# Mutating a nanobody against arsenate reductase

Target, arsenate reductase from a Porticoccaceae bacterium: MDYIYGIKTCDKVKKAVSWLQNNGVEYQYVDLRSKTFDNSKVDDWLRQVGSEQLLNKKSRTWRNLDESITSNIQDSHILSLLVEYPTLIKRPILESSDKLIIDFDEEKYLTFYTKKR

Starting nanobody, numbered sequentially along the chain: QVQLVESGGGLVQPGGRLRLSCAASGFTFSTYVMQWYRQSPGTERELVAAILPKGGAADYGDSVKGRFTISRDNAKTTVYLEMNSLKPEDTATYYCSAFNNYEQYWGRGTQVTVSS

Predicted starting complex, target first:
Amino acid sequence: MDYIYGIKTCDKVKKAVSWLQNNGVEYQYVDLRSKTFDNSKVDDWLRQVGSEQLLNKKSRTWRNLDESITSNIQDSHILSLLVEYPTLIKRPILESSDKLIIDFDEEKYLTFYTKKR
Amino acid sequence: QVQLVESGGGLVQPGGRLRLSCAASGFTFSTYVMQWYRQSPGTERELVAAILPKGGAADYGDSVKGRFTISRDNAKTTVYLEMNSLKPEDTATYYCSAFNNYEQYWGRGTQVTVSS
């Protein structure tokens, strides 16, 4: 089962979901703000791809954070920050087996689903 | 029991064309990615083309882009490969494959020989 993680109102998440639906790919949508979302996934993602790939510094949430937080951020604090503020997570995240694709890119999605595993 | 049966192979001159077909049964065809692979003696099997379950998006190996077209008919549970502008290096056994995240099935292959 493949998973799309995101926030429903995000344009790129909508585009990714539409792409999967239009091409007949089975998936389950998981909302990052859901009370049932398992936040240990964020820790797993950080270990797999690192904070530079996962942290959305272009979000309104990032711009609204206190400069003392953003100028001194350490790896040990990033997990708690992403859990507290899910909009800081780059989205969508496509998870298939043990592979992740961060952000929606139509060419990357096509290559992932058409090539031999 | 899954079956993938390729047909349409044969001998053709350089610059010619062929159409391969692969009839599928024994699984839910419309939920699988369909692929064509090929293998020449002494080489590894390589992906030629793949098409997503609804047929809207396809991808190709670099050496066949613009010359080959994959398509599918989900009602007939059949995938096709239109091969144009054939070259001697396209000579290979062509295999139909169906895959998803967990399973991959293979046909027995059909021979395509491009020779003057």
């Amino acid at each position: 089962m493949d998973y799309i993680y995101g926030i429903k109102t995000c344009d790129k998440v909508k585009k990714a979901v539409s792409w999967l639906q239009n091409n007949g790919v089975e998936y389950q949508y998981v909302d990052l703000r859901s009370k049932t979302f398992d936040n240990s996934k964020v820790d797993d993602w950080l270990r797999q791809v690192g904070s530079e790939q996962l942290l959305n510094k272009k979000s309104r949430t990032w711009r609204n954070l206190d400069e003392s937080i953003t100028s001194n951020i350490q790896d040990s604090h990033i997990l708690s920050l992403l859990v507290e503020y899910p909009t800081l997570i780059k989205r969508p995240i496509l998870e298939s087996s043990d592979k992740l694709i961060i952000d929606f890119d139509e060419e990357k999605y096509l290559t992932f689903y058409t090539k031999k595993r | 029991q899954v079956q993938l049966v390729e047909s349409g192979g044969g001998l053709v001159q350089p610059g010619g064309r062929l159409r391969l077909s692969c009839a599928a049964s024994g699984f839910t065809f419309s939920t699988y990615v369909m692929q064509w692979y090929r293998q020449s003696p002494g080489t590894e099997r390589e992906l030629v083309a793949a098409i997503l379950p609804k047929g809207g998006a396809a991808d190709y190996g670099d050496s066949v882009k613009g010359r080959f077209t994959i398509s599918r008919d989900n009602a007939k549970t059949t995938v096709y490969l239109e091969m144009n502008s054939l070259k001697p290096e396209d000579t290979a056994t062509y295999y139909c494959s169906a895959f998803n995240n967990y399973e991959q099935y293979w046909g027995r292959g059909t021979q395509v020989t491009v020779s003057s």

All structures and binding effects here are computed rather than measured, and may be mistaken.

## Step 1: A50S + L52A

In the starting nanobody, our first template, CDR2 residue A50 touches target T114, while L52 nestles among target W19, N23, L110, Y113 and T114. Would you keep this variant or drop it?

Result: Drop it; predicted binding suffers badly, and no reliable complex emerges. Shortening L52 probably empties a largely hydrophobic patch, though S50 may contribute.

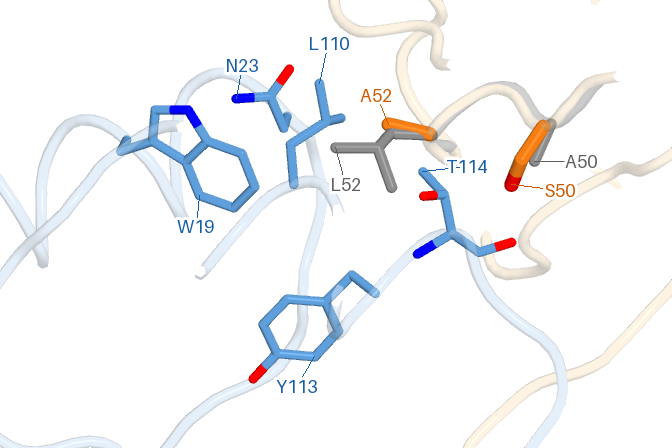
L52A and A50S near target W19, L110 and T114, with old side chains gray, new ones orange and target residues blue. Dashes in these pictures mark polar contacts in a single prediction; the text follows the consensus of the predictions, so the two can differ.

## Step 2: G56L + A57V + A58R

In CDR2, G56 grazes target N23, A57's backbone hydrogen-bonds to it, and A58 grazes target L110. Does the variant retain less affinity than the template?

Result: Yes, far less is predicted, and its placement is uncertain. Enlarging three neighbors together may distort the loop.

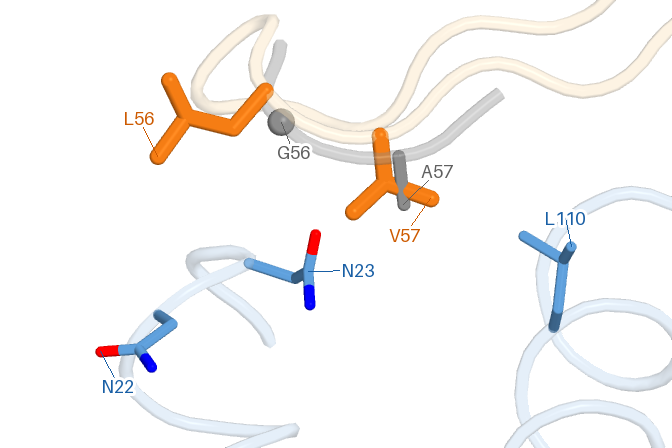
A57V and G56L beside target N22, N23 and L110.

## Step 3: L52R + D59L + Y102R

L52 occupies the target's W19 patch, D59 in CDR2 touches target L110 and T114, and Y102 in CDR3 hydrogen-bonds to the target M1 backbone. Do these mutations improve binding?

Result: No, predicted binding is much worse, without a dependable pose. Burying arginine's charge at 52 is one plausible cause.

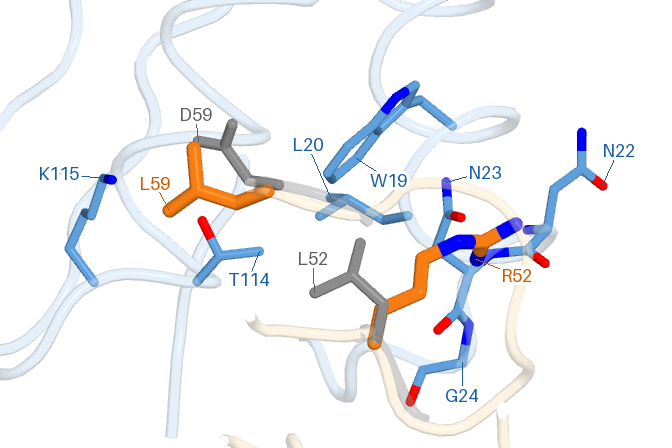
L52R and D59L near target W19, N23 and T114.

## Step 4: A57M

A57 meets target N23 through a backbone hydrogen bond. Would you keep methionine here?

Result: Keep it; predicted binding improves, making this the template. M57 lies against target W19, N23, E106 and L110, so its flexible, nonpolar chain probably extends the packing around L52. Binder N101 trades its hydrogen bond to target D2 for one to S96 and touches F112, while binder F99 leaves target T114.

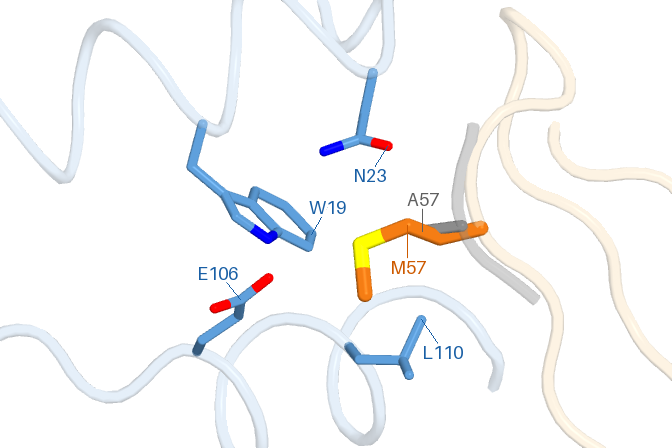
A57M with target W19, N23, E106 and L110.

## Step 5: D59Y + N101V + Y102M

D59 touches target L110 and T114. In CDR3, N101 hydrogen-bonds to target S96, and Y102 now bonds to target M1, D2 and S97. Does the variant retain less affinity?

Result: Yes, much less is expected, with no trustworthy pose. Valine and methionine may be unable to replace CDR3's hydrogen bonds.

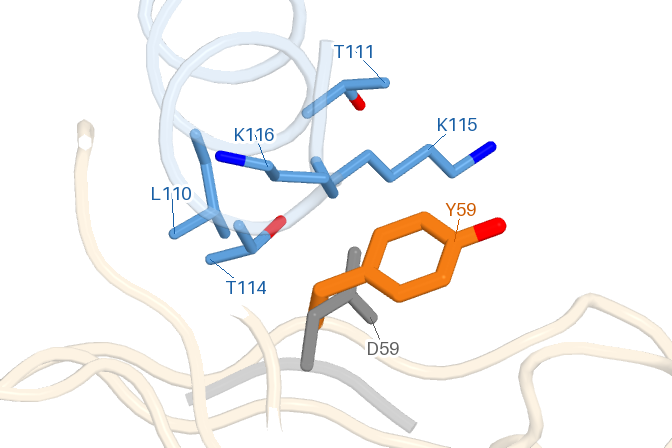
D59Y near target L110, T111 and T114.

## Step 6: V33W + D59N + N101Y

V33 in CDR1 brushes target Y113 and T114, D59 touches L110 and T114, and N101 contacts S96 and F112. Does this combination improve binding?

Result: No, it is predicted to be far worse, and docking is unreliable. Two large new rings may crowd the interface.

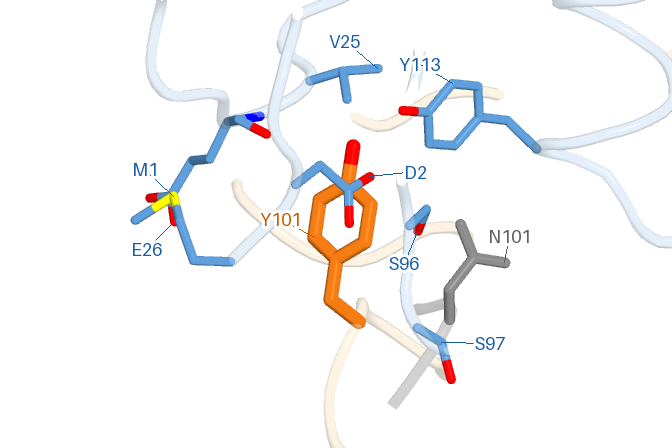
N101Y near target D2, S96 and Y113.

## Step 7: P53F + N101I

P53 in CDR2 rests on target G24, and N101 hydrogen-bonds to target S96. Keep or drop?

Result: Drop it; computed binding falls sharply, with no settled pose. Losing proline may loosen CDR2, and isoleucine has no side-chain hydrogen bond to offer.

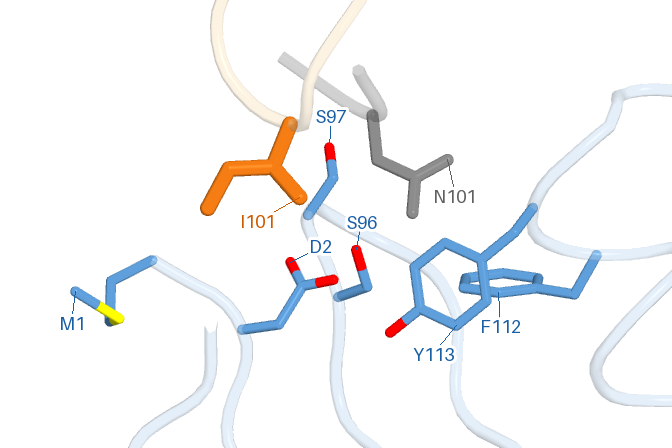
N101I near target S96, F112 and Y113.

## Step 8: P53V + G56S + M57F

P53 touches target G24, G56 skims N23, and M57 covers W19, N23, E106 and L110. Does the variant retain less affinity?

Result: Yes, far less is predicted, and the model cannot place it reliably. Replacing both proline and glycine may reshape CDR2, or the rigid phenyl ring may fit poorly.

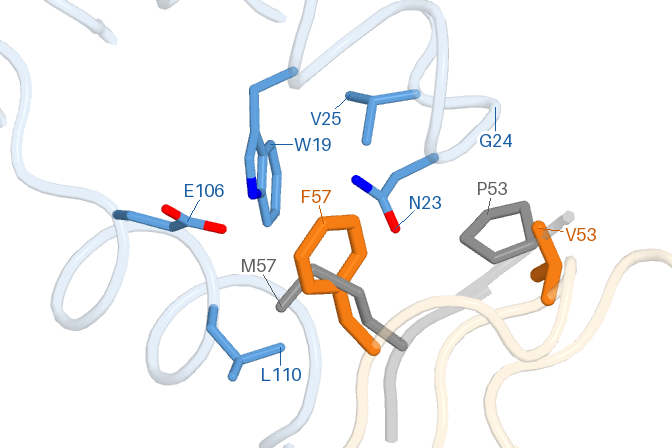
M57F and P53V near target W19, G24 and L110.

## Step 9: D59E + F99Y

D59 touches target L110 and T114, while F99 in CDR3 leans on target K115. Does this pair improve binding?

Result: Yes, predicted binding improves, and it becomes the template. E59 keeps the T114 contact, Y99 only grazes target F112, Y113 and K115, and binder N101 packs less against target S96. The contacts do not explain the gain.

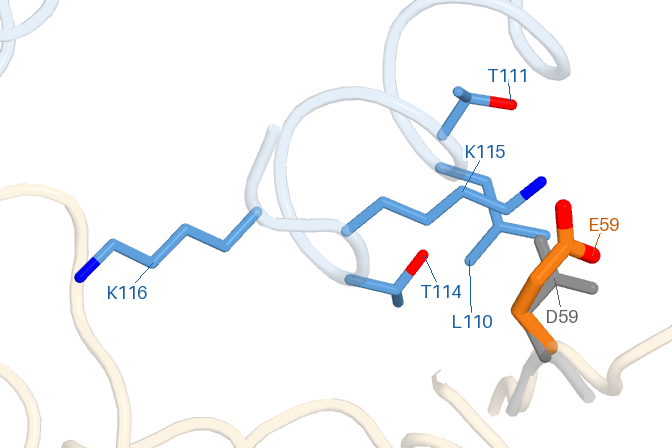
D59E near target L110, T114 and K115.

## Step 10: M57A + Y102F + Q104R

M57 covers target W19 and L110, Y102 bonds to target M1, D2 and S97, and Q104 in CDR3 has no lasting contact. Keep or drop?

Result: Drop it; predicted binding suffers greatly and the pose is uncertain. The starting design docks with A57, so suspicion falls more on Y102's lost hydroxyl or the added charge at 104.

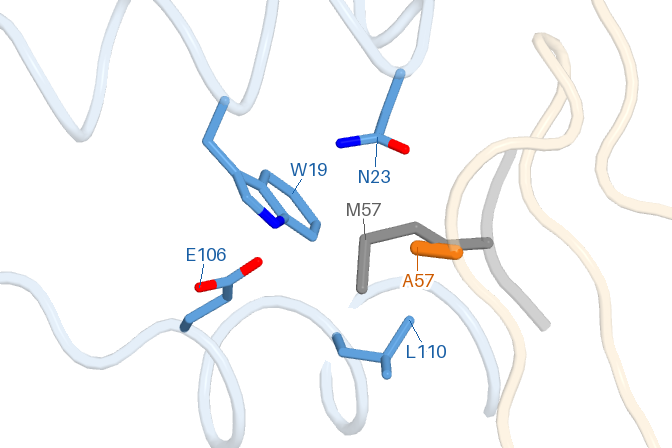
M57A with target W19, N23, E106 and L110.

## Step 11: K54T

K54 in CDR2 hydrogen-bonds to the target Q21 backbone, pairs backbone to backbone with N23, and touches G24. Does threonine retain less affinity?

Result: No, predicted affinity is about the same, and the template stays. T54 bonds to the target N22 backbone instead and keeps the N23 pairing, while binder T31 picks up target E26. The backbone pairing probably matters more than lysine's charge.

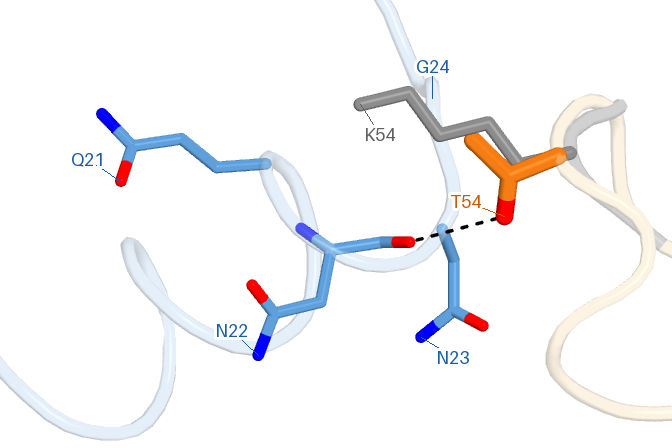
K54T beside target Q21, N22, N23 and G24.

## Step 12: P53V + G56I + Y102R

P53 rests on target G24, G56 skims N23, and Y102 holds M1, D2 and S97. Do these mutations improve binding?

Result: No, modelled binding is much worse. V53 still touches G24 and I56 grazes N22 and N23, but R102 has no persistent partner. The K54–N23 backbone pairing, M57–W19 contact and N101–S96 bond (binder residues first) disappear. Both loops seem to slip, outweighing new contacts from binder L52 to target Y113 and E59 to T111.

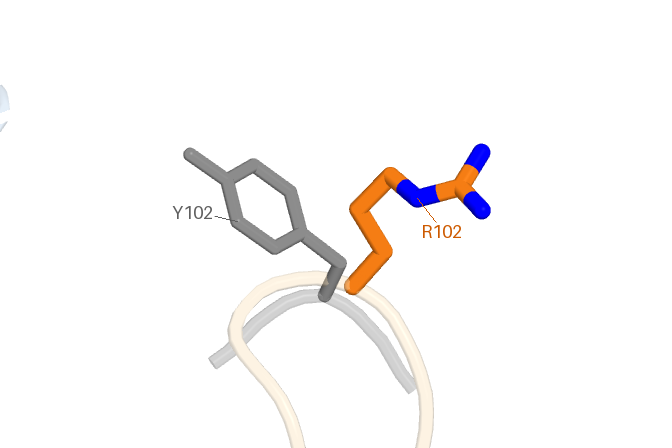
Y102R, with the old binder overlaid on the new pose and no target residue near enough to draw.

## Step 13: Q35N + L52Q + Q104Y

Q35 in CDR1 hydrogen-bonds to the target T114 backbone, L52 touches W19, N23 and L110, and Q104 has no steady partner. Keep or drop?

Result: Drop it; predicted binding collapses, with no credible pose. Asparagine may be too short to reach T114, and glutamine too polar for L52's patch.

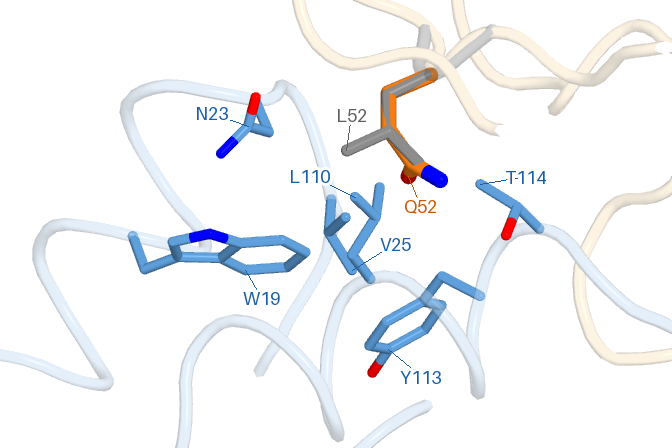
L52Q among target W19, N23, L110 and Y113.

## Step 14: L52S + P53K + N101L

L52 sits against target W19 and L110, P53 against G24, and N101 bonds to S96 while touching F112 and Y113. Does the variant retain less affinity?

Result: Yes, far less is expected, and no firm pose is found. Small, polar serine probably cannot fill leucine's place, though either other mutation could contribute.

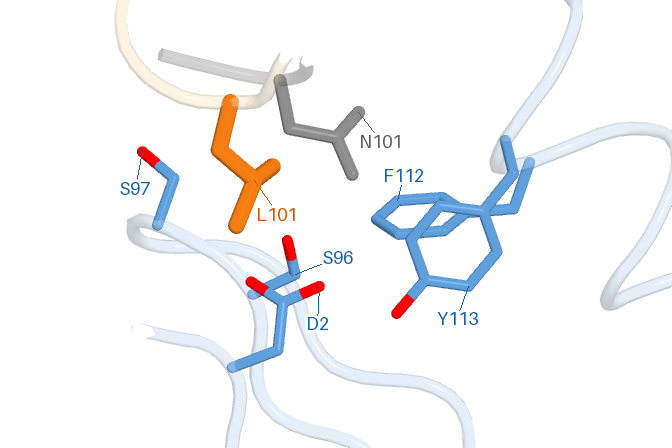
N101L near target S96, F112 and Y113.

## Step 15: Y102R

Y102 lies against target M1 and S97, hydrogen-bonding to their backbones and to D2. Does arginine alone improve binding?

Result: No, predicted binding is worse. R102 merely brushes M1 and D2, although binder N101 regains its bond to D2. Tyrosine's ring and hydroxyl seem to suit this spot better than a flexible positive charge, despite the nearby acid.

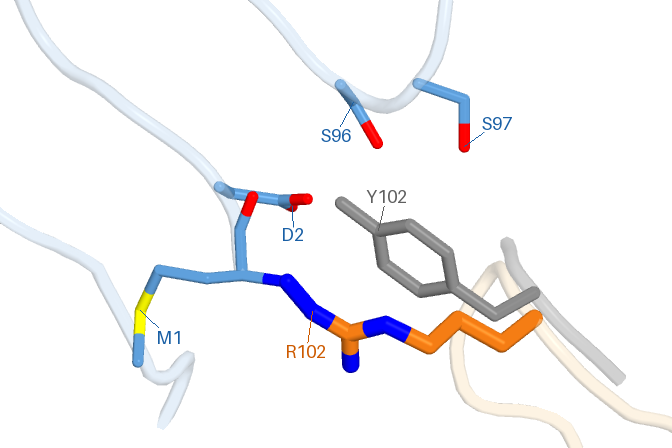
Y102R near target M1, D2, S96 and S97.

## Step 16: Q35Y + K54T + G56K

Q35 bonds to the target T114 backbone, K54 to the Q21 and N23 backbones, and G56 skims N23. Keep or drop?

Result: Keep it; predicted binding improves, giving a new template. Y35 lies against target T114 and R117, hydrogen-bonding to R117 and the K115 backbone. Framework residues Y37 and R45 also engage the target's tail, at K116 and R117. Binder Y102 loses its bonds to target D2 and S97, and N101 leaves F112.

T54 bonds as in step 11, where it is neutral, and K56 only grazes target N22 and N23. Tyrosine's longer reach is therefore the likeliest cause, though it is not tested alone.

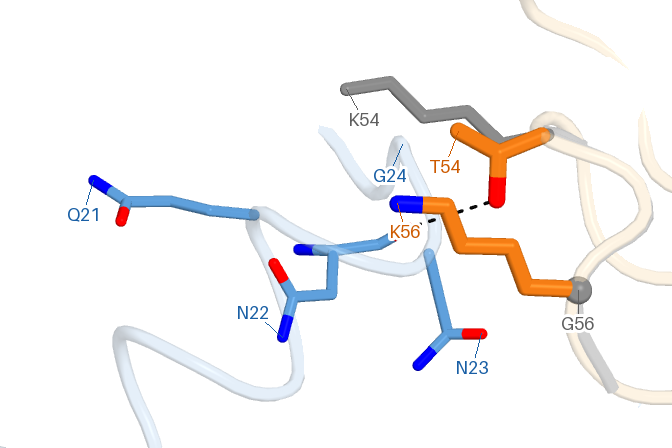
K54T and G56K beside target N22, N23 and G24.

## Step 17: P53D + Y99R

P53 rests on target G24, and Y99 now lies against target R117. Does the variant retain less affinity?

Result: Yes, much less is predicted, without a reliable pose. R99 may repel R117, and aspartate lacks proline's rigidity.

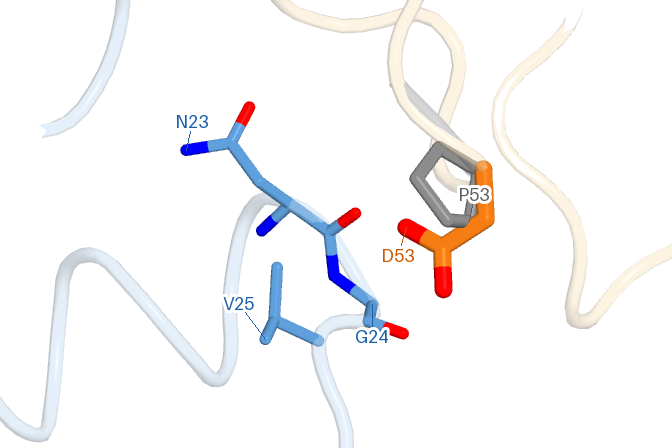
P53D near target N23, G24 and V25.

## Step 18: M57A + N101K + E103D

M57 covers target W19, N23 and L110, N101 hydrogen-bonds to target D2, and E103 in CDR3 has no lasting contact. Do these mutations improve binding?

Result: Yes, predicted binding improves, and the variant is carried forward. K101 sits against D2, where opposite charges may attract. A57 only skims N23 and L110, D103 stays unengaged, and binder T54 gains contact with target N22. Methionine's packing is evidently dispensable here, but no single mutation can be credited.

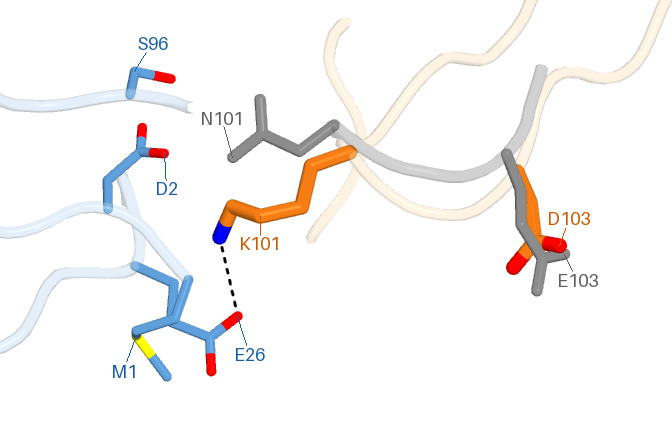
N101K and E103D near target M1, D2, E26 and S96.

## The final design

Step 18 gives the best design, with a confidently modelled interface and far better predicted binding than the start. It carries Q35Y + K54T + G56K + D59E + F99Y + N101K + E103D.

Final sequence: QVQLVESGGGLVQPGGRLRLSCAASGFTFSTYVMYWYRQSPGTERELVAAILPTGKAAEYGDSVKGRFTISRDNAKTTVYLEMNSLKPEDTATYYCSAYNKYDQYWGRGTQVTVSS

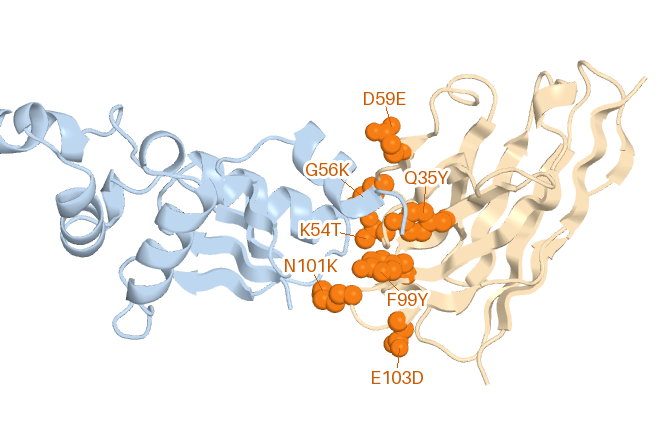
The final complex, with the target pale blue, the binder pale orange and side chains that differ from the start as orange spheres.

## What this target wants

The predictions favor a hydrophobic anchor, binder L52, against target W19, L110, Y113 and T114. Beside it, they favor P53 on target G24 and a backbone pairing between position 54, lysine or threonine, and target N23. Position 57 accepts alanine or methionine. Small A50 and acidic E59 both meet target T114.

At the target's tail, K115 to R117, they favor tyrosines that can both pack and hydrogen-bond: binder Y35 and Y37, supported by R45, L47, Y99 and Q104. Near target M1 and D2, they favor asparagine or lysine at binder position 101 and tyrosine at 102.

Avoid arginine at 102, which lowers predicted binding by itself. Be wary of replacing L52 or P53, or of putting hydrophobic or aromatic residues at 101. Every such variant is predicted to bind far worse, although each also carries other mutations.